Researcher: How can an antibody grip a largely helical surface where acidic and basic side chains mingle with aromatic ones? Our target is an AMED_5909 family protein from Allokutzneria.

Target: MRVTTWSQAMGVRTLRDAHEAVRQLRPAPDAPLRDWRDFHERSAAVYTQVADVDRGHHHEALYWVNRDTERAHDFAQLIDRAIRGPR

Starting antibody Fv: VH: EVKLEESGGGLVQPGGSMKLSCVASGFIVSDRFMNWVRQSPEKGLEWVAEIMMKSPGGGTHYAESVKGRFTISRDDSKSSVYLQMNNLRPEDTGIYYCTRTHHGAFKYWGQGTLVTVSA VL: DIVLTQSPASLAVSLGQRATISCRASESLDDSAGGEFNWFQQKPGQPPKLLIYSTSMLASGVPARFSGSGSGTDFSLNIHPMEEDDIAMYFCQQHFKMPQTFGGGTKLEIK

Predicted complex (target, then binder):
């Protein structure tokens, strides 16, 4: 399965396809912090949708929602610190 | 400043029980993945248990070797995470670390508490 | 479970030279979403200290002489130039597939 947009990723219907779609949309290691924050937010949305439609993997999908939510918050904090600088 | 301090370790006989505590400061424990990781000379570093952020979804997960015997829990009012260990075995011997994630990695570790399971 | 095999088990490096520690996964990690490959340093009597997260991201406060790389089954930690403060045990860790697993460690010494 080839995925190049988040619109395509939101259409997956299984946890396995969600993993593959999210992997294909992962930013480069040196991407801007905002790209990483957005990646985790959008990834959480994909797993949220999959938790509803892939009933055999409901709790597993919610694990990834929880994980991505935490990471998005971590990047948001880094972005805030970069804008304000050291205090 | 994030700080973690484990306690509750000691000597216990096989089949016994023990409860470890991890007191956290500098953050809200229910807003983070919290983990127990143990270390022994024989097996090295082993992930033992995790408790997810309370929301969304929440939940706990365990290494297969401890499933059914260990329970991770938290108490936000005490800023603490616990590991209840039942039916202990000699292979559970090790230093038990409480950890908190940052960017998905174990950045914050306590000093560890030693658990020795020996007849 | 993913087995991480570190090599070498022990490594002695002269001050100022390059140290390279390898970690091989028992199966490819390329097909896992959002996973992390991390490196830790541990000195006697201390908990592990995070050095590298997400394969190549330097943790806050870690000197730039540390770097990480890899994909699939093959990952490495590089230290250049080697300094006295770098004498320690080093562990790799994966969080691509549950359960999370660690490598067996590499002892790094001054030659």
């Amino acid at each position: 399965m080839r995925v190049t947009t988040w619109s395509q990723a939101m259409g997956v219907r299984t946890l396995r396809d969600a993993h593959e779609a999210v992997r294909q949309l992962r930013p480069a290691p040196d991407a801007p912090l905002r790209d990483w924050r957005d990646f985790h937010e959008r990834s959480a949305a994909v797993y949220t949708q999959v938790a509803d439609v892939d009933r055999g993997h409901h709790h597993e999908a919610l694990y990834w929602v929880n994980r991505d939510t935490e990471r998005a918050h971590d990047f948001a904090q880094l972005i805030d610190r970069a804008i304000r600088g050291p205090r | 400043e994030v700080k973690l301090e484990e306690s509750g370790g000691g000597l216990v006989q096989p089949g016994g029980s023990m409860k470890l505590s991890c007191v956290a400061s500098g953050f809200i424990v229910s807003d983070r993945f919290m983990n127990w990781v143990r270390q022994s000379p024989e097996k090295g570093l082993e992930w033992v248990a995790e408790i997810m952020m309370k929301s969304p979804g929440g939940g706990t997960h365990y290494a297969e070797s401890v499933k059914g015997r260990f329970t991770i829990s938290r108490d936000d009012s005490k800023s603490s995470v616990y590991l209840q260990m039942n039916n202990l075995r000699p292979e559970d011997t090790g230093i038990y670390y409480c950890t908190r994630t940052h960017h998905g990695a174990f950045k914050y570790w306590g000093q560890g508490t030693l658990v020795t399971v020996s007849a | 479970d993913i087995v991480l095999t570190q090599s070498p088990a022990s490594l002695a490096v002269s001050l100022g030279q390059r140290a390279t520690i390898s970690c091989r996964a028992s199966e490819s990690l390329d097909d896992s979403a959002g996973g992390e490959f991390n490196w830790f340093q541990q000195k006697p009597g201390q908990p592990p200290k995070l050095l590298i997260y997400s394969t190549s991201m330097l943790a806050s406060g870690v000197p730039a002489r540390f770097s990480g790389s890899g994909s699939g089954t093959d990952f490495s930690l590089n230290i250049h130039p080697m300094e006295e403060d770098d004498i320690a045990m080093y562990f790799c860790q994966q969080h691509f597939k549950m359960p999370q697993t660690f490598g067996g460690g590499t002892k790094l010494e001054i030659k």

Modeller: It has to pair the charges it covers while fitting the nonpolar surface between them. Every structure and binding effect here is a prediction, not a measurement. Numbering runs sequentially along each chain; antibody residues are labelled heavy or light, and the rest belong to the target.

Researcher: What does heavy T101Y do in CDR-H3?

Modeller: Predicted affinity falls. Threonine hydrogen-bonds to Glu70, whereas tyrosine only rests against it, and heavy Arg32 loses its salt bridge to that glutamate.

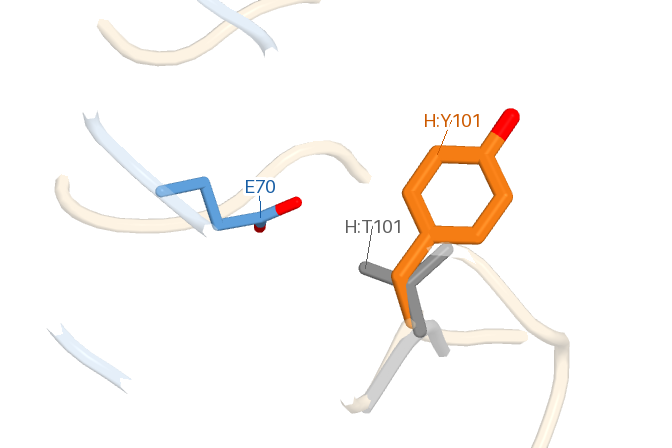
Heavy T101Y beside Glu70, with the old side chain gray, the new one orange and target residues blue. Throughout, dashed lines are the polar contacts of just the one model drawn; the description keeps to bonds found in a majority of the models.

Researcher: And heavy T101Q?

Modeller: That mutant is far inferior by the score. Glutamine cannot be placed reliably, so its contacts explain little. Both results suggest that Glu70 suits a short hydrogen-bonding partner here. Threonine stays.

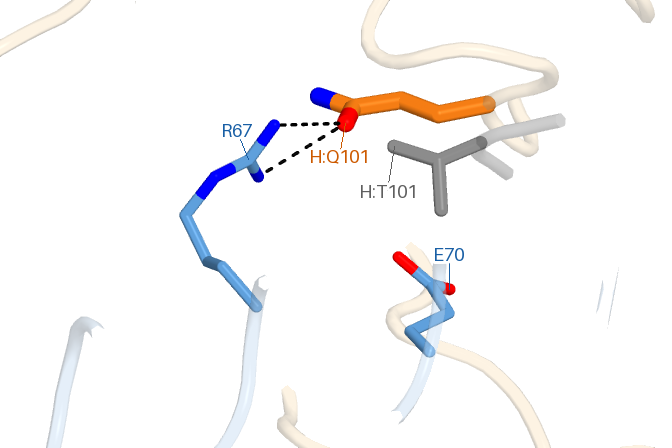
Heavy T101Q with Arg67 and Glu70.

Researcher: What about heavy H103L, further along that loop?

Modeller: It is expected to enhance affinity and becomes the baseline, against which the next mutant is judged. Like histidine, leucine touches Asp74, Phe75 and Leu78 and forms a backbone hydrogen bond to Asp74. Its nonpolar side chain probably suits Phe75 and Leu78 better.

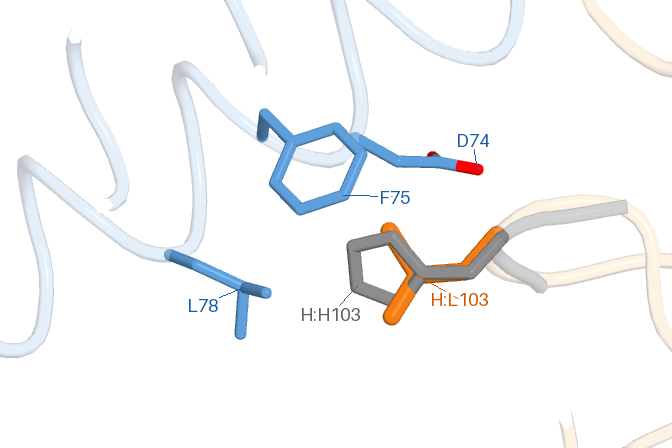
Heavy H103L with Asp74, Phe75 and Leu78.

Researcher: How does light H95N fare in CDR-L3?

Modeller: Predicted affinity is about unchanged, so histidine stays. Asparagine keeps the backbone hydrogen bond to Arg67, but trades packing there and a hydrogen bond to Tyr63 for a side-chain bond to Arg67, apparently an even exchange.

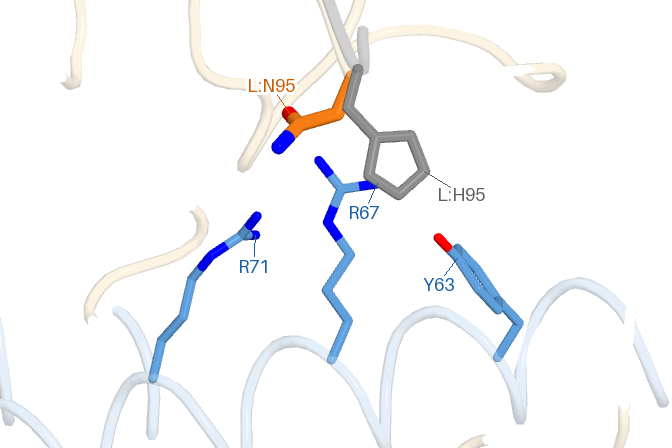
Light H95N with Tyr63, Arg67 and Arg71.

Researcher: And light A33Y, in CDR-L1?

Modeller: It is roughly level by the score and is not kept. Alanine touches Val22, while tyrosine lies against His19 and Trp64, shifting the contact without evident benefit.

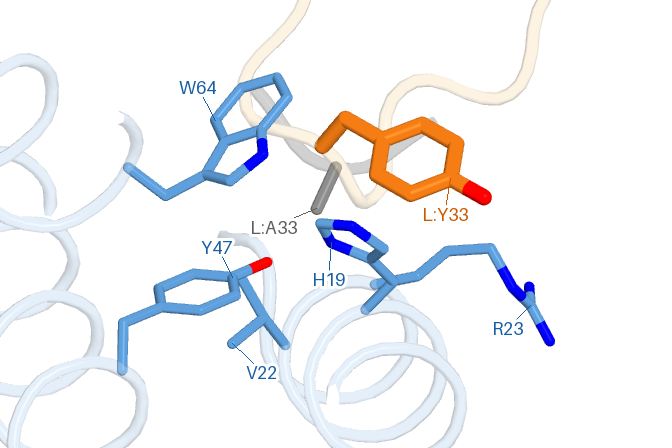
Light A33Y with His19, Val22 and Trp64.

Researcher: What happens with heavy S55R/light S32R?

Modeller: The modelled interaction gets stronger, and both replacements enter the baseline. In CDR-H2, heavy position 55 only grazes Asn66 either way. In CDR-L1, light Ser32 hardly reaches Arg23, but arginine settles against His19 and Trp64. Elsewhere, Tyr63 gains contacts and Asn66 loses hydrogen bonds to the heavy backbone. The light replacement looks more involved, but the pair shares the credit.

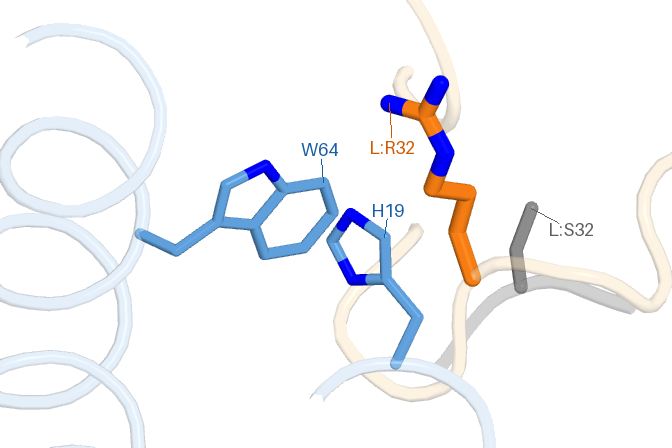
Light S32R with His19 and Trp64.

Researcher: What about light R32Y/H95D?

Modeller: Predicted affinity falls sharply, and the pair is dropped. Tyrosine finds no stable contact where arginine meets His19 and Trp64. Aspartate forms salt bridges with Arg67 and Arg71 but gives up histidine's Tyr63 contacts, and heavy Glu50 loses its hydrogen bond to Tyr63. Either replacement, or both, could be responsible.

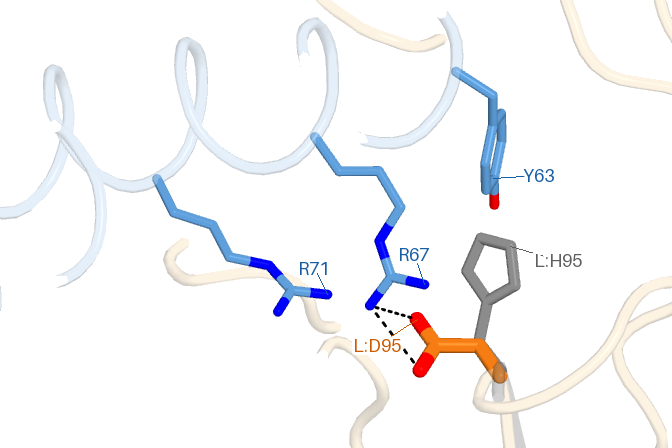
Light H95D with Tyr63, Arg67 and Arg71.

Researcher: And heavy E50S/G57P, in CDR-H2?

Modeller: The modelled interaction holds about steady, so neither is adopted. Serine loses glutamate's hydrogen bond and packing with Tyr63, while proline, like glycine, barely meets the target. Neighbouring contacts rearrange, and a regained bond from the heavy Met53 backbone to Asn66 may help compensate.

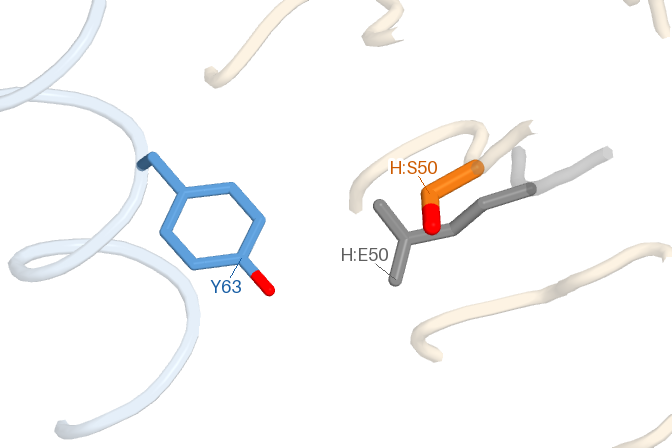
Heavy E50S with Tyr63.

Researcher: What does light A33Y do on the present baseline?

Modeller: Here it is predicted to impair binding, so alanine stays. Tyrosine keeps the Val22 contact, reaches Phe39, Tyr47 and Trp64, and hydrogen-bonds to Asp68, but loses the Arg23 contact and a backbone bond to Arg26. With light Arg32 now adjacent, the loop may accommodate a ring less easily. Broader contact need not mean a better fit.

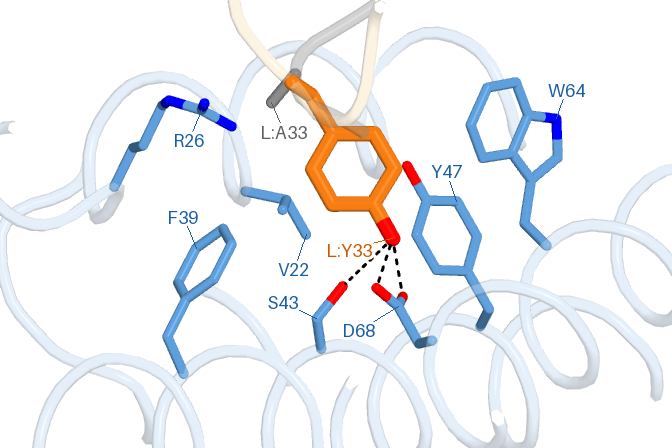
Light A33Y with Val22, Arg26, Phe39, Tyr47, Trp64 and Asp68.

Researcher: How about light G35M, in the same loop?

Modeller: Predicted affinity rises greatly, making this the baseline. Glycine merely brushes Trp64, Arg67 and Arg71, whereas methionine lies against Arg26 and Phe39. Light Arg32 also gains a Val22 contact and a salt bridge to Asp68, although light Gly34 loses its backbone bond to Arg71. The flexible, nonpolar side chain plausibly both adds packing and reseats the loop.

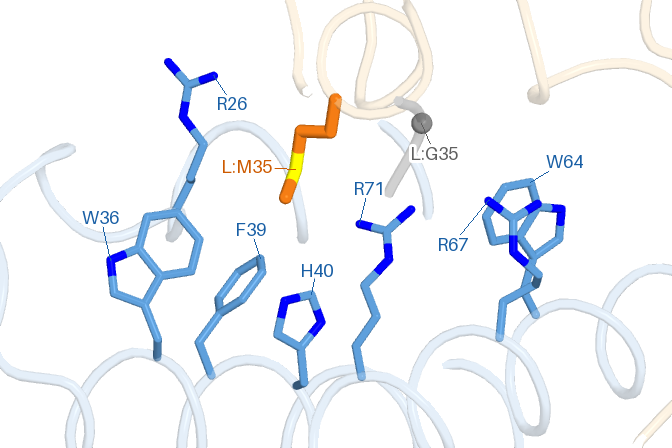
Light G35M with Arg26, Phe39, Trp64, Arg67 and Arg71.

Researcher: And nearby, light D30E?

Modeller: Little changes by the score, and aspartate is retained. It only skims Arg23, and glutamate has no lasting partner, so this position seems peripheral.

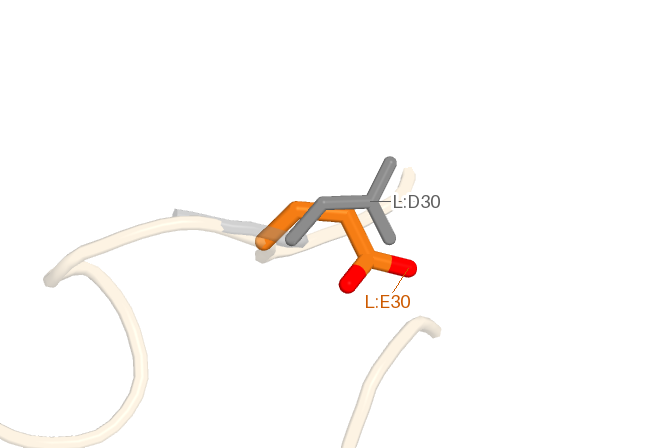
Light D30E, with no target residue near enough to draw.

Researcher: What follows from light R32P?

Modeller: The modelled interaction gets much weaker, so arginine stays. Proline still touches His19, Val22 and Trp64, but cannot supply the hydrogen bond to Tyr47 or the salt bridge to Asp68. Light Met35 also leaves Arg26 and Phe39. Arginine's polar tip appears valuable despite the like charge of nearby Arg71, though proline's rigid backbone may contribute to the loss.

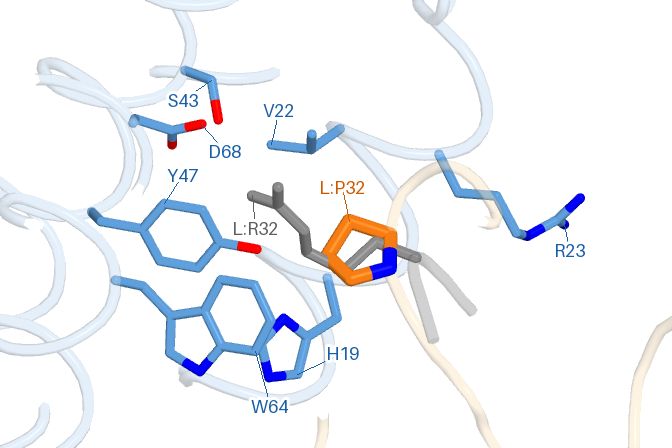
Light R32P with His19, Val22, Tyr47, Trp64 and Asp68.

Researcher: What about light E36Q, also in CDR-L1?

Modeller: It is expected to reduce affinity substantially and is discarded. Glutamine preserves packing against Trp64, but the salt bridges to Arg67 and Arg71 become hydrogen bonds, and heavy Gly104 loses its backbone bond to Arg67. Since the side chains are similar in shape, the missing negative charge is the likely cause.

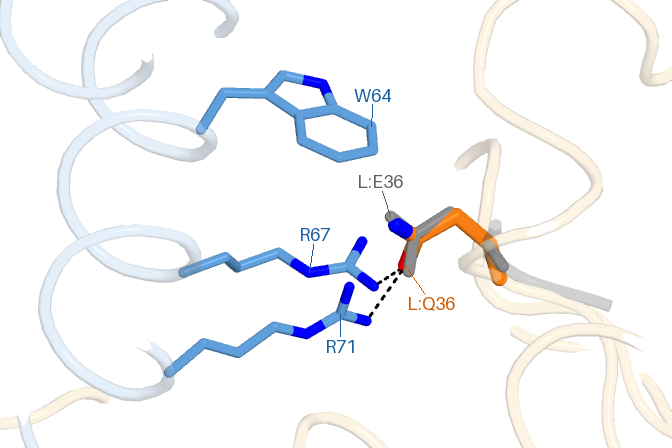
Light E36Q with Trp64, Arg67 and Arg71.

Researcher: How does heavy F33I fare in CDR-H1?

Modeller: Predicted affinity hardly moves, and phenylalanine remains. Isoleucine lets go of Tyr63 and Asn66 but keeps the Arg67 and Glu70 contacts, including the backbone hydrogen bond to Glu70. New CDR-H2 contacts with Asn66 and Thr69 may offset the loss.

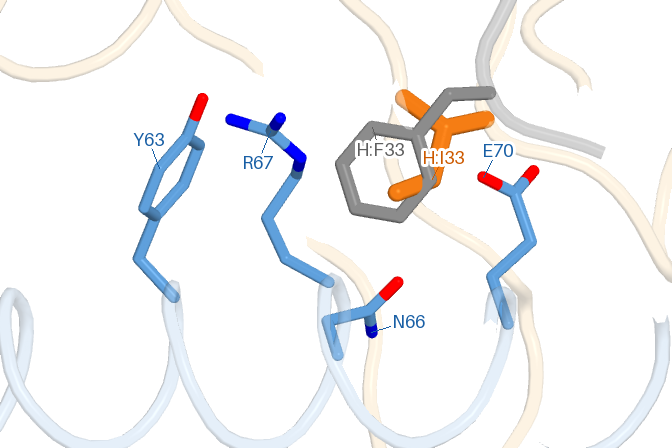
Heavy F33I with Tyr63, Asn66, Arg67 and Glu70.

Researcher: And light F96D, in CDR-L3?

Modeller: It is about equal by the score and is not carried forward. Phenylalanine rests against His19 and Trp64, while aspartate scarcely reaches Trp64. CDR-L1 sheds some packing but gains backbone hydrogen bonds to His19 and Arg23. The contacts do not clearly explain this tolerance.

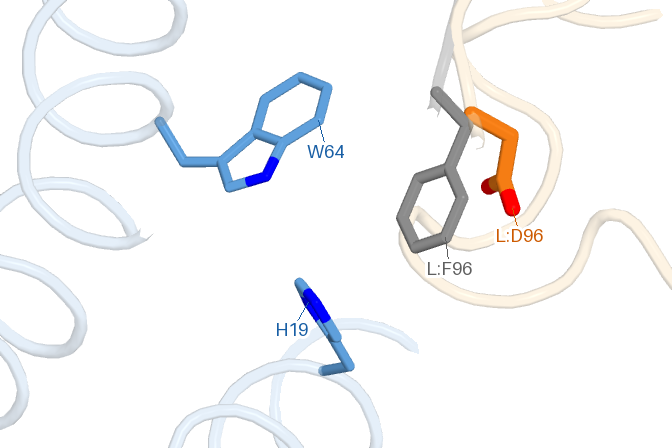
Light F96D with His19 and Trp64.

Researcher: Which design comes out best overall?

Modeller: The one carrying heavy S55R/H103L and light S32R/G35M. It is far superior to the start by the score, and its interface is predicted with confidence.

Final design: VH: EVKLEESGGGLVQPGGSMKLSCVASGFIVSDRFMNWVRQSPEKGLEWVAEIMMKRPGGGTHYAESVKGRFTISRDDSKSSVYLQMNNLRPEDTGIYYCTRTHLGAFKYWGQGTLVTVSA VL: DIVLTQSPASLAVSLGQRATISCRASESLDDRAGMEFNWFQQKPGQPPKLLIYSTSMLASGVPARFSGSGSGTDFSLNIHPMEEDDIAMYFCQQHFKMPQTFGGGTKLEIK

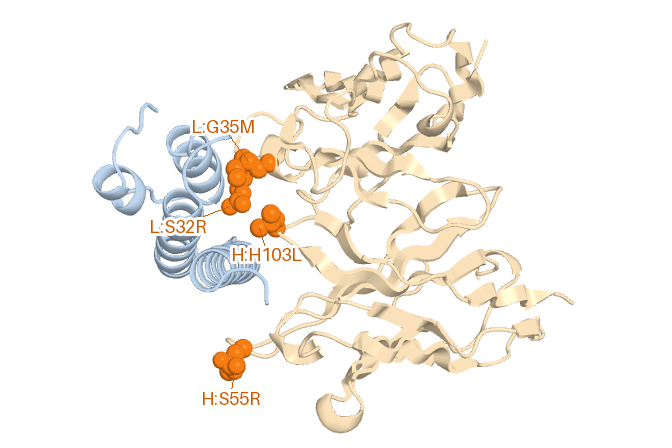
The whole final complex, with the target pale blue, the antibody pale orange and side chains that differ from the start as orange spheres.

Researcher: So what does this target want from a binder?

Modeller: The predictions favor matched charges: arginine at light 32, reaching Asp68 and Tyr47, and glutamate at light 36, facing Arg67 and Arg71. Heavy Arg32 likewise pairs with Glu70 and Asp74, though no mutant tests it directly. They also favor nonpolar side chains at light 35, where methionine meets Arg26 and Phe39, and at heavy 103, where leucine meets Phe75 and Leu78. At heavy 101, they prefer a small threonine bonded to Glu70.

Heavy 33 and light 30 and 96 appear more forgiving. The predictions argue against long or bulky side chains at heavy 101, proline at light 32, neutralizing light 36, and tyrosine at light 33 beside light Arg32.